The target was a cell wall hydrolase from Paracoccus, possibly a single domain of the protein. Its site was a patch of surface loops and neighbouring helices, together with a basic stretch near the C-terminus.

Target sequence: MLALTRKLAAIAVSVSLALPLAAQADPAKGPETAVQTRYGGADSLRCLTEALYFEARGEGRSGQRAVAEVILNRVDSRAFPNSVCGVVNQRGQFTYNKGRRMSNAAAAARARQIAADALAGAPRALTSGATYFHTTSVRPGWSKRFTRTTRIGSHVFYRQGRRVATN

The binder was an antibody Fv that started as: VH: QVQLKESGPGLVAPSQSLSITCTVSGFSLDDLLVHWVRQPPGKGLEWLGIILFLDRTSYDSALMSRLSISKDNSKSQVFLKMNSLQSTDTAMYYCASAEGDGRKGFDYWGQGTLVTVSA VL: DVLMTQTPLSLPVSLGDQASISCRSSQILGNPDTNIYLEWYLQKPGQSPKLLIYKVSNRASGVPDRFSGSGSGTDFTLKISGVEAEDLGVYYCFQYDIRQSTFGGGTQLEIK

Computed backbone of the complex, before any changes:
Amino acid sequence: MLALTRKLAAIAVSVSLALPLAAQADPAKGPETAVQTRYGGADSLRCLTEALYFEARGEGRSGQRAVAEVILNRVDSRAFPNSVCGVVNQRGQFTYNKGRRMSNAAAAARARQIAADALAGAPRALTSGATYFHTTSVRPGWSKRFTRTTRIGSHVFYRQGRRVATN
Amino acid sequence: QVQLKESGPGLVAPSQSLSITCTVSGFSLDDLLVHWVRQPPGKGLEWLGIILFLDRTSYDSALMSRLSISKDNSKSQVFLKMNSLQSTDTAMYYCASAEGDGRKGFDYWGQGTLVTVSA
Amino acid sequence: DVLMTQTPLSLPVSLGDQASISCRSSQILGNPDTNIYLEWYLQKPGQSPKLLIYKVSNRASGVPDRFSGSGSGTDFTLKISGVEAEDLGVYYCFQYDIRQSTFGGGTQLEIK
């Protein structure tokens, strides 16, 4: 039994990754670097693209869109860092190697397009406001306290618990 | 409707420790962000620290070596502990919370509890 | 750490006047197009602070339309159109961040 449910399961994200080889790090100058309006410009597009590539490359487009929703829902929450790069670099939250290049050009382009659409305001219709997810192969301790919203591919999505009305 | 109430020791001697409890009703602590704020008599508001989801904490940088914030979800309580008290720590102490997903401001405040540090 | 400088310290007004309170941060708050957690609170004598404005310009529930917030970068403003007696008290700006938050020094709104 592999347990990602340690006491520090506050990190709450566990994804098995097939790490790519080397990738080109060329900062393309172009319209997409100028378009980022809601979430911090070109840095947000780069950070979100990397997260989708390494965390969700094998999940299909819906899976990648769902992960993008979680990241942006976190940016909008005062319980998480206030930028895309802050969210994906938050210690213990996304486990991919931040220094690796995205060696699969087609997969990188796909991740970039999905990231760009999300940052431009694509509707967040897949996860019902989720801010956490885990793979179906684990059961983190926090998942018992949070509200499950949906499952997409190999990921189960959650938003934080439910409010208790005045007694 | 979230309700918060602070409970503290009132009078404390210098160099001792302060312990204040914030009792929360109307919401699960798993769904709230709670921060602590103090106000010395006749002075402005000073942010002390916050407890985030899954017990992550942050503190005012000048006070962090003396502060500890924790919670007990089963009792619906948040705790502020401050060590090495000085007379300048005399203040009204408040807890405040942000409801729901944390995207709005801190709209629920306790009434405050006065702590006097007197030699 | 981010510092918040609030002016004026005291603002005497006549009922019905417009009041304007300024808050300046020592660092740019947020990035372009990110959430800017800049809030305004009113504290009346003997009471706890009450949230008026969150995220620069959003009124909290129950806050009258005469309150409006604006600003970006390092400069933020609270305006009160048509000051009423219930608006008197001390106003604080507040910047929130999960690592470190800061109140401004306060502005006392009072009848001249």
């Amino acid at each position: 039994m592999l347990a990602l449910t340690r006491k520090l399961a506050a990190i709450a994200v566990s994804v098995s990754l097939a790490l790519p080889l080397a990738a080109q790090a060329d900062p393309a100058k172009g319209p997409e670097t100028a378009v980022q309006t809601r979430y911090g410009g070109a840095d947000s597009l780069r950070c979100l693209t990397e997260a989708l590539y390494f965390e969700a490359r094998g999940e299909g487009r819906s899976g990648q869109r769902a992960v993008a929703e979680v990241i942006l829902n976190r940016v909008d929450s005062r319980a998480f860092p206030n930028s895309v790069c802050g969210v994906v670099n938050q210690r213990g939250q996304f486990t991919y190697n931040k220094g690796r290049r995205m060696s699969n050009a087609a997969a990188a382009a796909r991740a970039r397009q999905i990231a760009a659409d999300a940052l431009a305001g694509a509707p967040r219709a897949l996860t019902s406001g989720a801010t956490y997810f885990h793979t179906t192969s684990v059961r983190p301790g926090w998942s018992k306290r949070f509200t499950r919203t949906t499952r997409i591919g190999s990921h189960v999505f959650y938003r934080q618990g439910r409010r208790v009305a005045t007694n | 409707q979230v309700q918060l109430k602070e409970s503290g020791p009132g009078l404390v001697a210098p160099s001792q420790s302060l312990s204040i409890t914030c009792t929360v009703s109307g919401f699960s602590l798993d769904d709230l962000l709670v921060h602590w704020v103090r106000q010395p008599p006749g002075k402005g508001l000073e942010w002390l620290g916050i407890i985030l989801f899954l017990d992550r904490t942050s503190y005012d940088s000048a006070l962090m070596s003396r502060l500890s914030i924790s919670k007990d979800n089963s009792k619906s309580q948040v705790f502020l502990k401050m060590n090495s008290l000085q007379s300048t720590d005399t203040a009204m102490y408040y807890c405040a919370s942000a409801e729901g997903d944390g995207r709005k401001g801190f709209d629920y405040w306790g009434q405050g509890t006065l702590v006097t540090v007197s030699a | 750490d981010v510092l918040m400088t609030q002016t004026p310290l005291s603002l005497p007004v006549s009922l019905g006047d417009q009041a304007s309170i300024s808050c300046r941060s020592s660092q740019i708050l947020g990035n372009p197009d990110t959430n800017i957690y800049l809030e305004w609170y009113l504290q009346k004598p003997g009471q706890s602070p009450k949230l008026l404005i969150y995220k620069v310009s959003n009124r909290a529930s129950g806050v009258p339309d005469r309150f409006s917030g604006s600003g970006s970068g390092t400069d933020f403003t609270l305006k009160i159109s048509g000051v009423e007696a219930e608006d008197l008290g001390v106003y604080y700006c507040f910047q929130y961040d999960i690592r470190q938050s800061t109140f401004g020094g306060g502005t006392q709104l009072e009848i001249k």

Numbering runs sequentially along each chain. All structures and binding outcomes here were computed predictions, not measurements.

In the starting design, which served as the first template, target R78 was surrounded by VH L33 and F106 and VL Y37 and Y96, and formed a salt bridge with VL E39. VH L54 lay against target Y132, W142 and F146, while VH D30 paired with target R145.

Round 1 combined VH S28Y and G100E with VL Y96D and I98Y. Neither VH residue had a steady contact, but VL Y96 lay against target R78 and hydrogen-bonded to its backbone, and VL I98 covered target A79, F80 and P81. Predicted binding was reduced. No reliable pose emerged, possibly because aspartate could not supply the tyrosine's reach or packing surface.

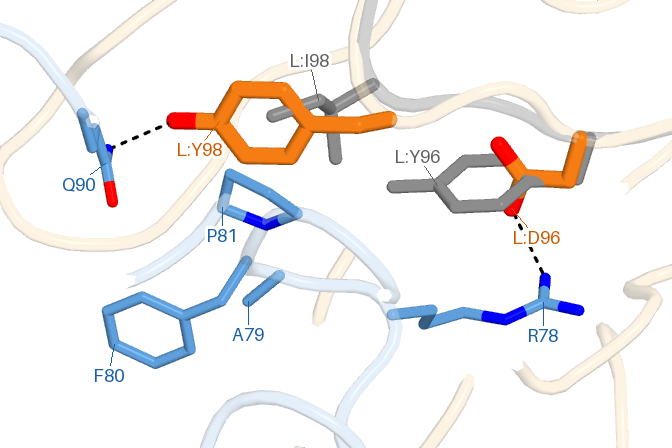
VL I98Y and Y96D by target R78 to P81, with old side chains gray, new ones orange and target residues blue. These views use one predicted model apiece and draw its polar contacts as dashes; some don't hold up in repeat predictions, and the text doesn't count them.

Round 2 tried VH F53L, G102D and R103Y with VL I98L. VH F53 touched target A79 and Q160, VH G102 made a backbone hydrogen bond to target R78, VH R103 grazed target D76 and R78, and VL I98 covered target A79 to P81. The variant underperformed badly in silico and could not be placed confidently. Lost aromatic packing or a less flexible CDR-H3 may have contributed.

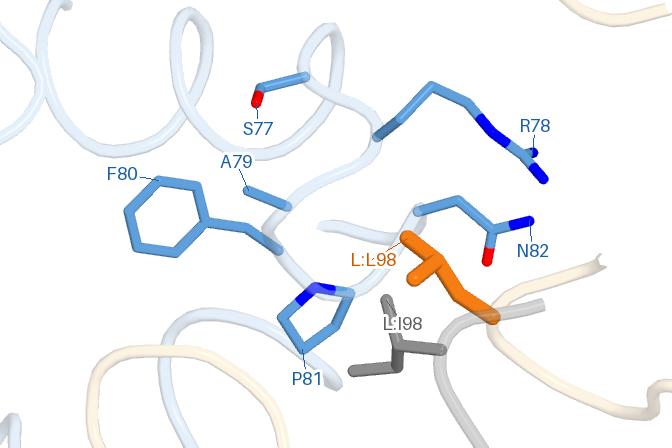
VL I98L beside target A79, F80 and P81.

Round 3 made VH G100S, at a position with no steady contact, and VL D33Q, where the aspartate brushed target T37 to Y39. Predicted binding was essentially unchanged, and the template stayed. The serine skimmed target Q160 and G161 and the glutamine rested on target T37 and R38, peripheral contacts that apparently added little.

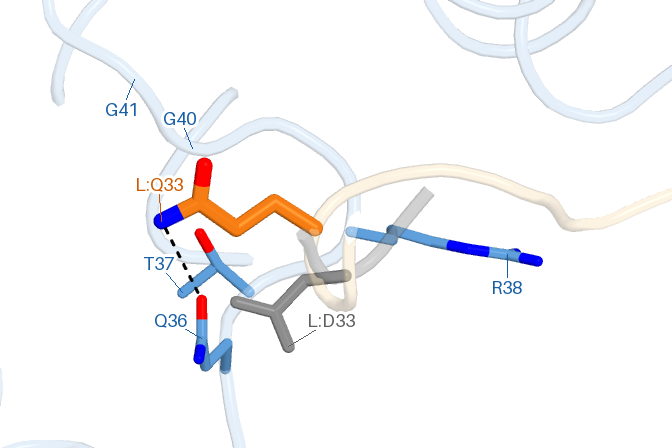
VL D33Q near target T37 and R38, with the old binder overlaid on the new pose.

Round 4 brought VH R56Y, G102P and G105Y with VL D33N. VH G102 bonded to target R78, while the others made only glancing contacts: VH R56 near target R91, VH G105 at target R78 and VL D33 near target R38. Predicted binding fell sharply, leaving no dependable pose. Proline and tyrosine in place of glycines may have distorted CDR-H3 beside that central arginine, R78.

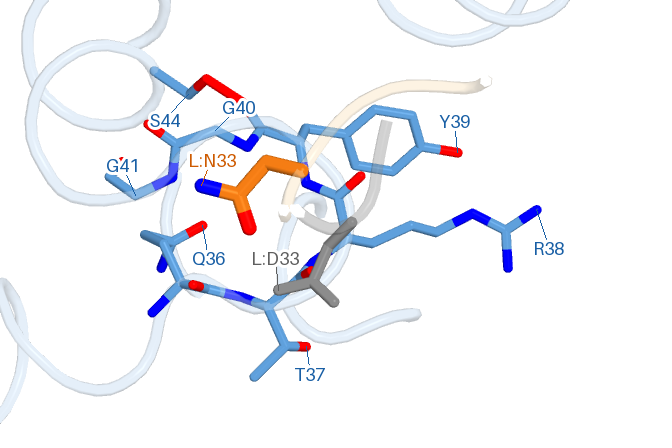
VL D33N near target T37 to G41, overlaid on the template's pose.

In round 5 the changes were VH G26W, F53S, R103D and G105W. VH G26 had no steady partner, VH F53 lay on target A79 and Q160, and the other two grazed target R78. This design greatly underperformed in silico. Its placement was uncertain, but serine plausibly left a gap, while tryptophan may have crowded CDR-H3.

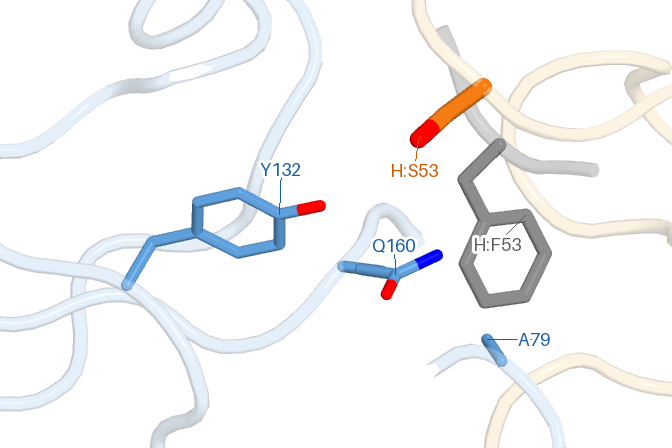
VH F53S by target A79, Y132 and Q160, overlaid on the template's pose.

Round 6 joined VH F27M, G102P and F106Y to VL Y96N. VH F27 rested on target R163, and the other three all engaged target R78. Predicted binding was strongly reduced, with no trustworthy pose. Disturbing several sides of the R78 pocket at once was a likely cause.

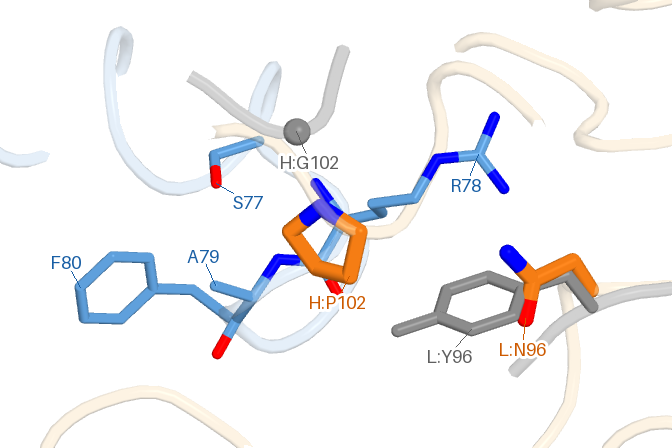
VL Y96N and VH G102P around target R78, overlaid on the template's pose.

Round 7 paired VH R103K with VH F106L. The arginine had grazed target D76 and R78, and the phenylalanine had pressed against target R78. Predicted binding improved, and both changes entered the template. The lysine had no steady contact and the leucine only brushed target R78, but VH A98 now met that arginine and VH D30 gained a backbone hydrogen bond to target Q160. Hydrogen bonds from VH G102 to target R78 and from VL Y37 to target D76 were lost. Smaller side chains may have let the loop resettle, though the contacts did not clearly explain the gain.

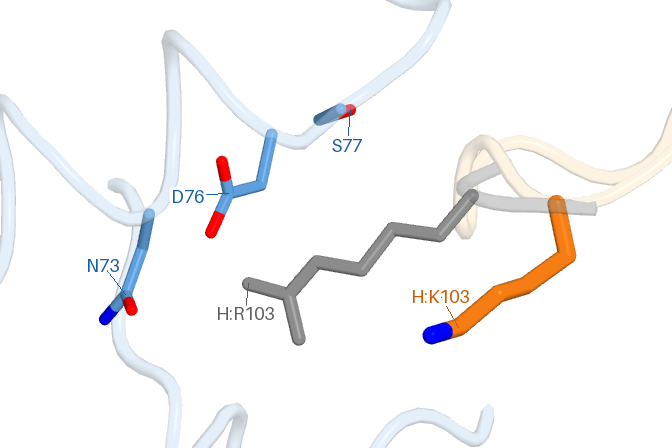
VH R103K near target N73, D76 and S77.

Round 8 tested VH A98Y and G102R with VL N31E and Y37F. VL N31 had no steady contact. The rest bordered target R78, with VL Y37 also bonding to its backbone. Against the new template, predicted binding dropped steeply. No pose was convincing, perhaps because two large VH side chains took up space that target R78 needed.

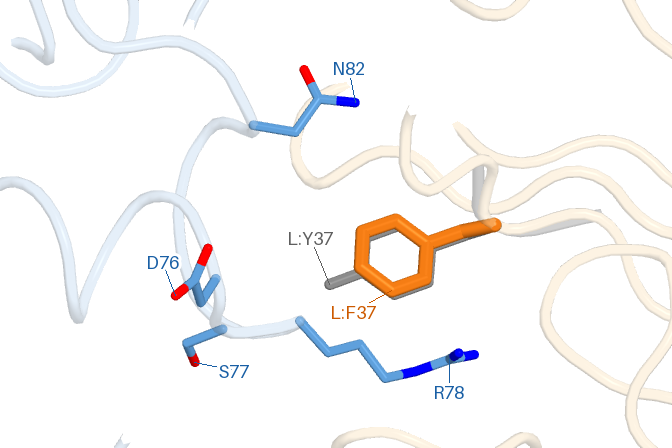
VL Y37F by target D76 to R78 and N82, overlaid on the template's pose.

Round 9 made VH L54I with VL Y37T, Y96L and I98L. VH L54 sat on target Y132, W142 and F146, both tyrosines held target R78, and VL I98 covered target A79 to P81. The result underperformed by a wide margin in silico and lacked a reliable pose. Losing VL Y96 or reshaping the aliphatic contacts could have been responsible.

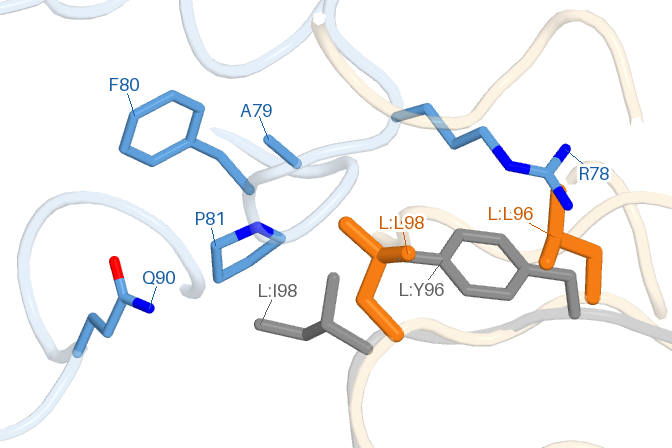
VL I98L and Y96L by target R78 to P81, overlaid on the template's pose.

Round 10 combined VH L54D and R56Y with VL T34S and I98L. VH L54 occupied the target's aromatic patch, VH R56 bonded to the backbone of target R91 despite their like charges, VL T34 touched target N82, and VL I98 lay on target A79 to P81. Predicted binding was much reduced. The new contacts could not be resolved, but a charge on the aromatic patch was probably costly.

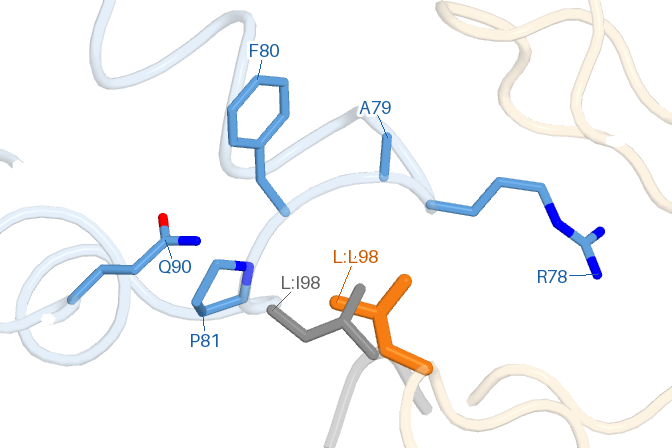
VL I98L with target R78 to P81 and Q90.

Round 11 changed only VL, with G30I, D33N, Y96F and I98L. The glycine had no steady partner, the aspartate touched target Y39, and the other two spanned target R78 to P81. In silico the variant underperformed heavily, without a settled pose. Phenylalanine lacks the hydroxyl that presumably bonded to the target R78 backbone, although the other changes could have shared the blame.

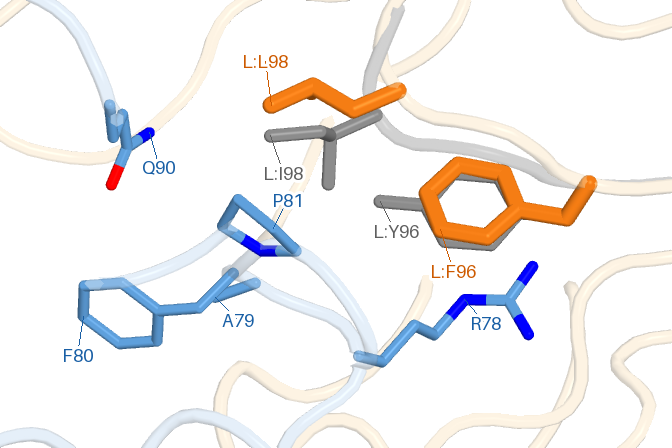
VL I98L and Y96F by target R78 to P81, overlaid on the template's pose.

Round 12 tried VH D101L, where the aspartate skimmed target S77, and VL E39D, where the glutamate formed the salt bridge to target R78. Predicted binding stayed about level, and neither change was kept. The Fv adopted a different pose, with the salt bridge gone and the leucine lightly touching target Y39 and L119 to G121. The tie therefore said little about that bridge's value in the original pose.

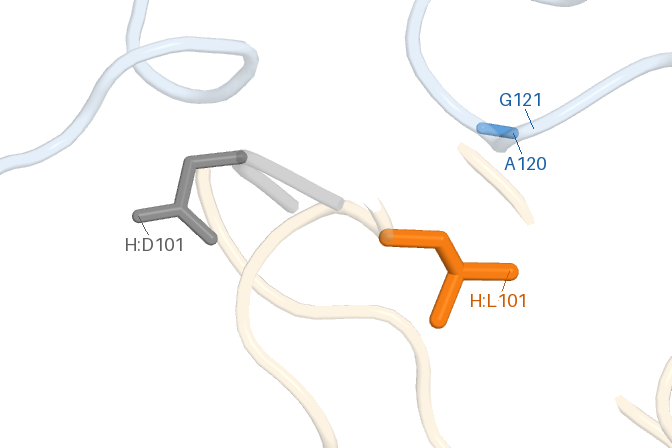
VH D101L near target A120 and G121, with the old binder overlaid on the new pose.

Round 13 brought VH L33I with VL G30S, Y37I and D97S. VH L33 lay on target R78 and A79, VL Y37 packed against target R78 and bonded to its backbone, and the other two had no steady contacts. Predicted binding improved greatly, and all four changes joined the template. Both isoleucines kept the packing, the tyrosine's hydrogen bond disappeared, and neither serine engaged the target.

The pose shifted, bringing VH V2 and F27 against target R163 and giving VH G26 a backbone-to-backbone hydrogen bond with target V164. VH D30 lost its bonds to target R145 and Q160, and VH A98 left target R78. Repacking around R78 may have seated VH better on the C-terminal stretch, but no single change could be credited.

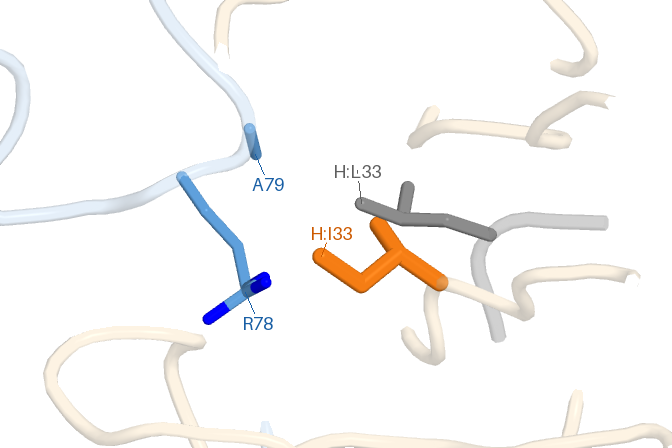
VH L33I beside target R78 and A79.

Round 14 paired VH G100L with VL Y96F. The glycine just reached target G161, while the tyrosine still held target R78 by packing and a hydrogen bond. A large reduction in predicted binding followed, with no clear pose. The missing hydroxyl was again a suspect, as was leucine's bulk where a small serine had earlier been tolerated.

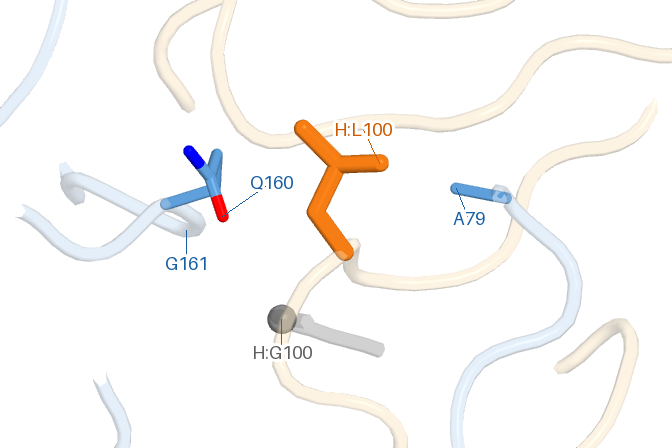
VH G100L near target A79, Q160 and G161, overlaid on the template's pose.

Round 15 made VH G26N, F27L and H35Y with VL E39N. The first two residues held target V164 and R163 respectively, while the histidine hydrogen-bonded to target R78 and the glutamate paired with its charge. The design underperformed severely in silico. It could not be placed reliably, possibly because both regions were disturbed together.

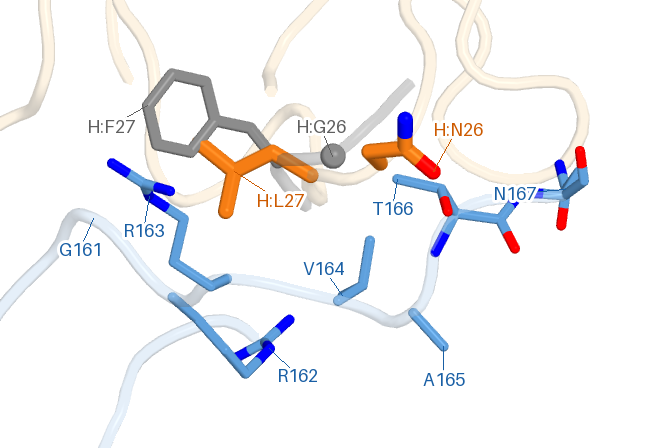
VH F27L and G26N by target R162 to V164, overlaid on the template's pose.

The best design was the round 13 template, carrying VH L33I, R103K and F106L and VL G30S, Y37I and D97S. It far outperformed the start in silico, and its interface was predicted with moderate confidence.

Final sequence: VH: QVQLKESGPGLVAPSQSLSITCTVSGFSLDDLIVHWVRQPPGKGLEWLGIILFLDRTSYDSALMSRLSISKDNSKSQVFLKMNSLQSTDTAMYYCASAEGDGKKGLDYWGQGTLVTVSA VL: DVLMTQTPLSLPVSLGDQASISCRSSQILSNPDTNIILEWYLQKPGQSPKLLIYKVSNRASGVPDRFSGSGSGTDFTLKISGVEAEDLGVYYCFQYSIRQSTFGGGTQLEIK

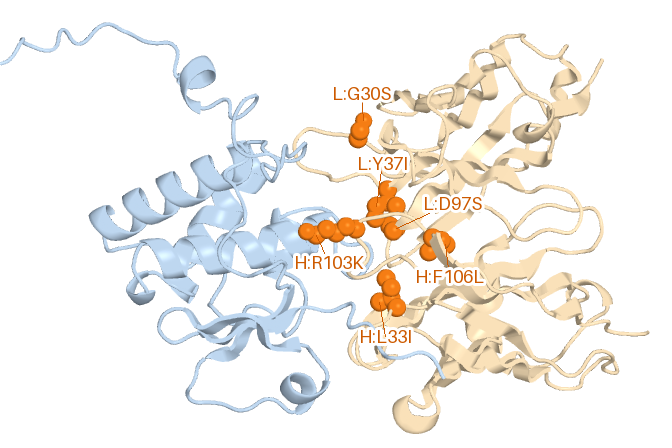
The final complex, with the target pale blue, the binder pale orange and side chains that differ from the start as orange spheres.

Overall, the predictions favored a binder that enclosed target R78. That meant aliphatic side chains at VH 33, VH 106 and VL 37, polar partners in VH H35 and VL E39, and a tyrosine at VL 96 for packing and hydrogen bonding. Hydrophobic VL I98, VH F53 and VH L54 covered target A79 to P81 and the aromatic patch of Y132, W142 and F146. VH G26 to S28 lay along target R162 to V164, and acidic VH D30, D55 and E99 paired with target R162, R145 and R163 respectively.

The predictions disfavored every variant that replaced VL Y96, VL I98, VH F53, VH L54 or the glycines at VH 102 and 105, although those changes always came with others. They pointed toward keeping these residues, avoiding bulk or proline in CDR-H3 beside target R78, and adjusting the rim of its pocket with compact hydrophobic side chains.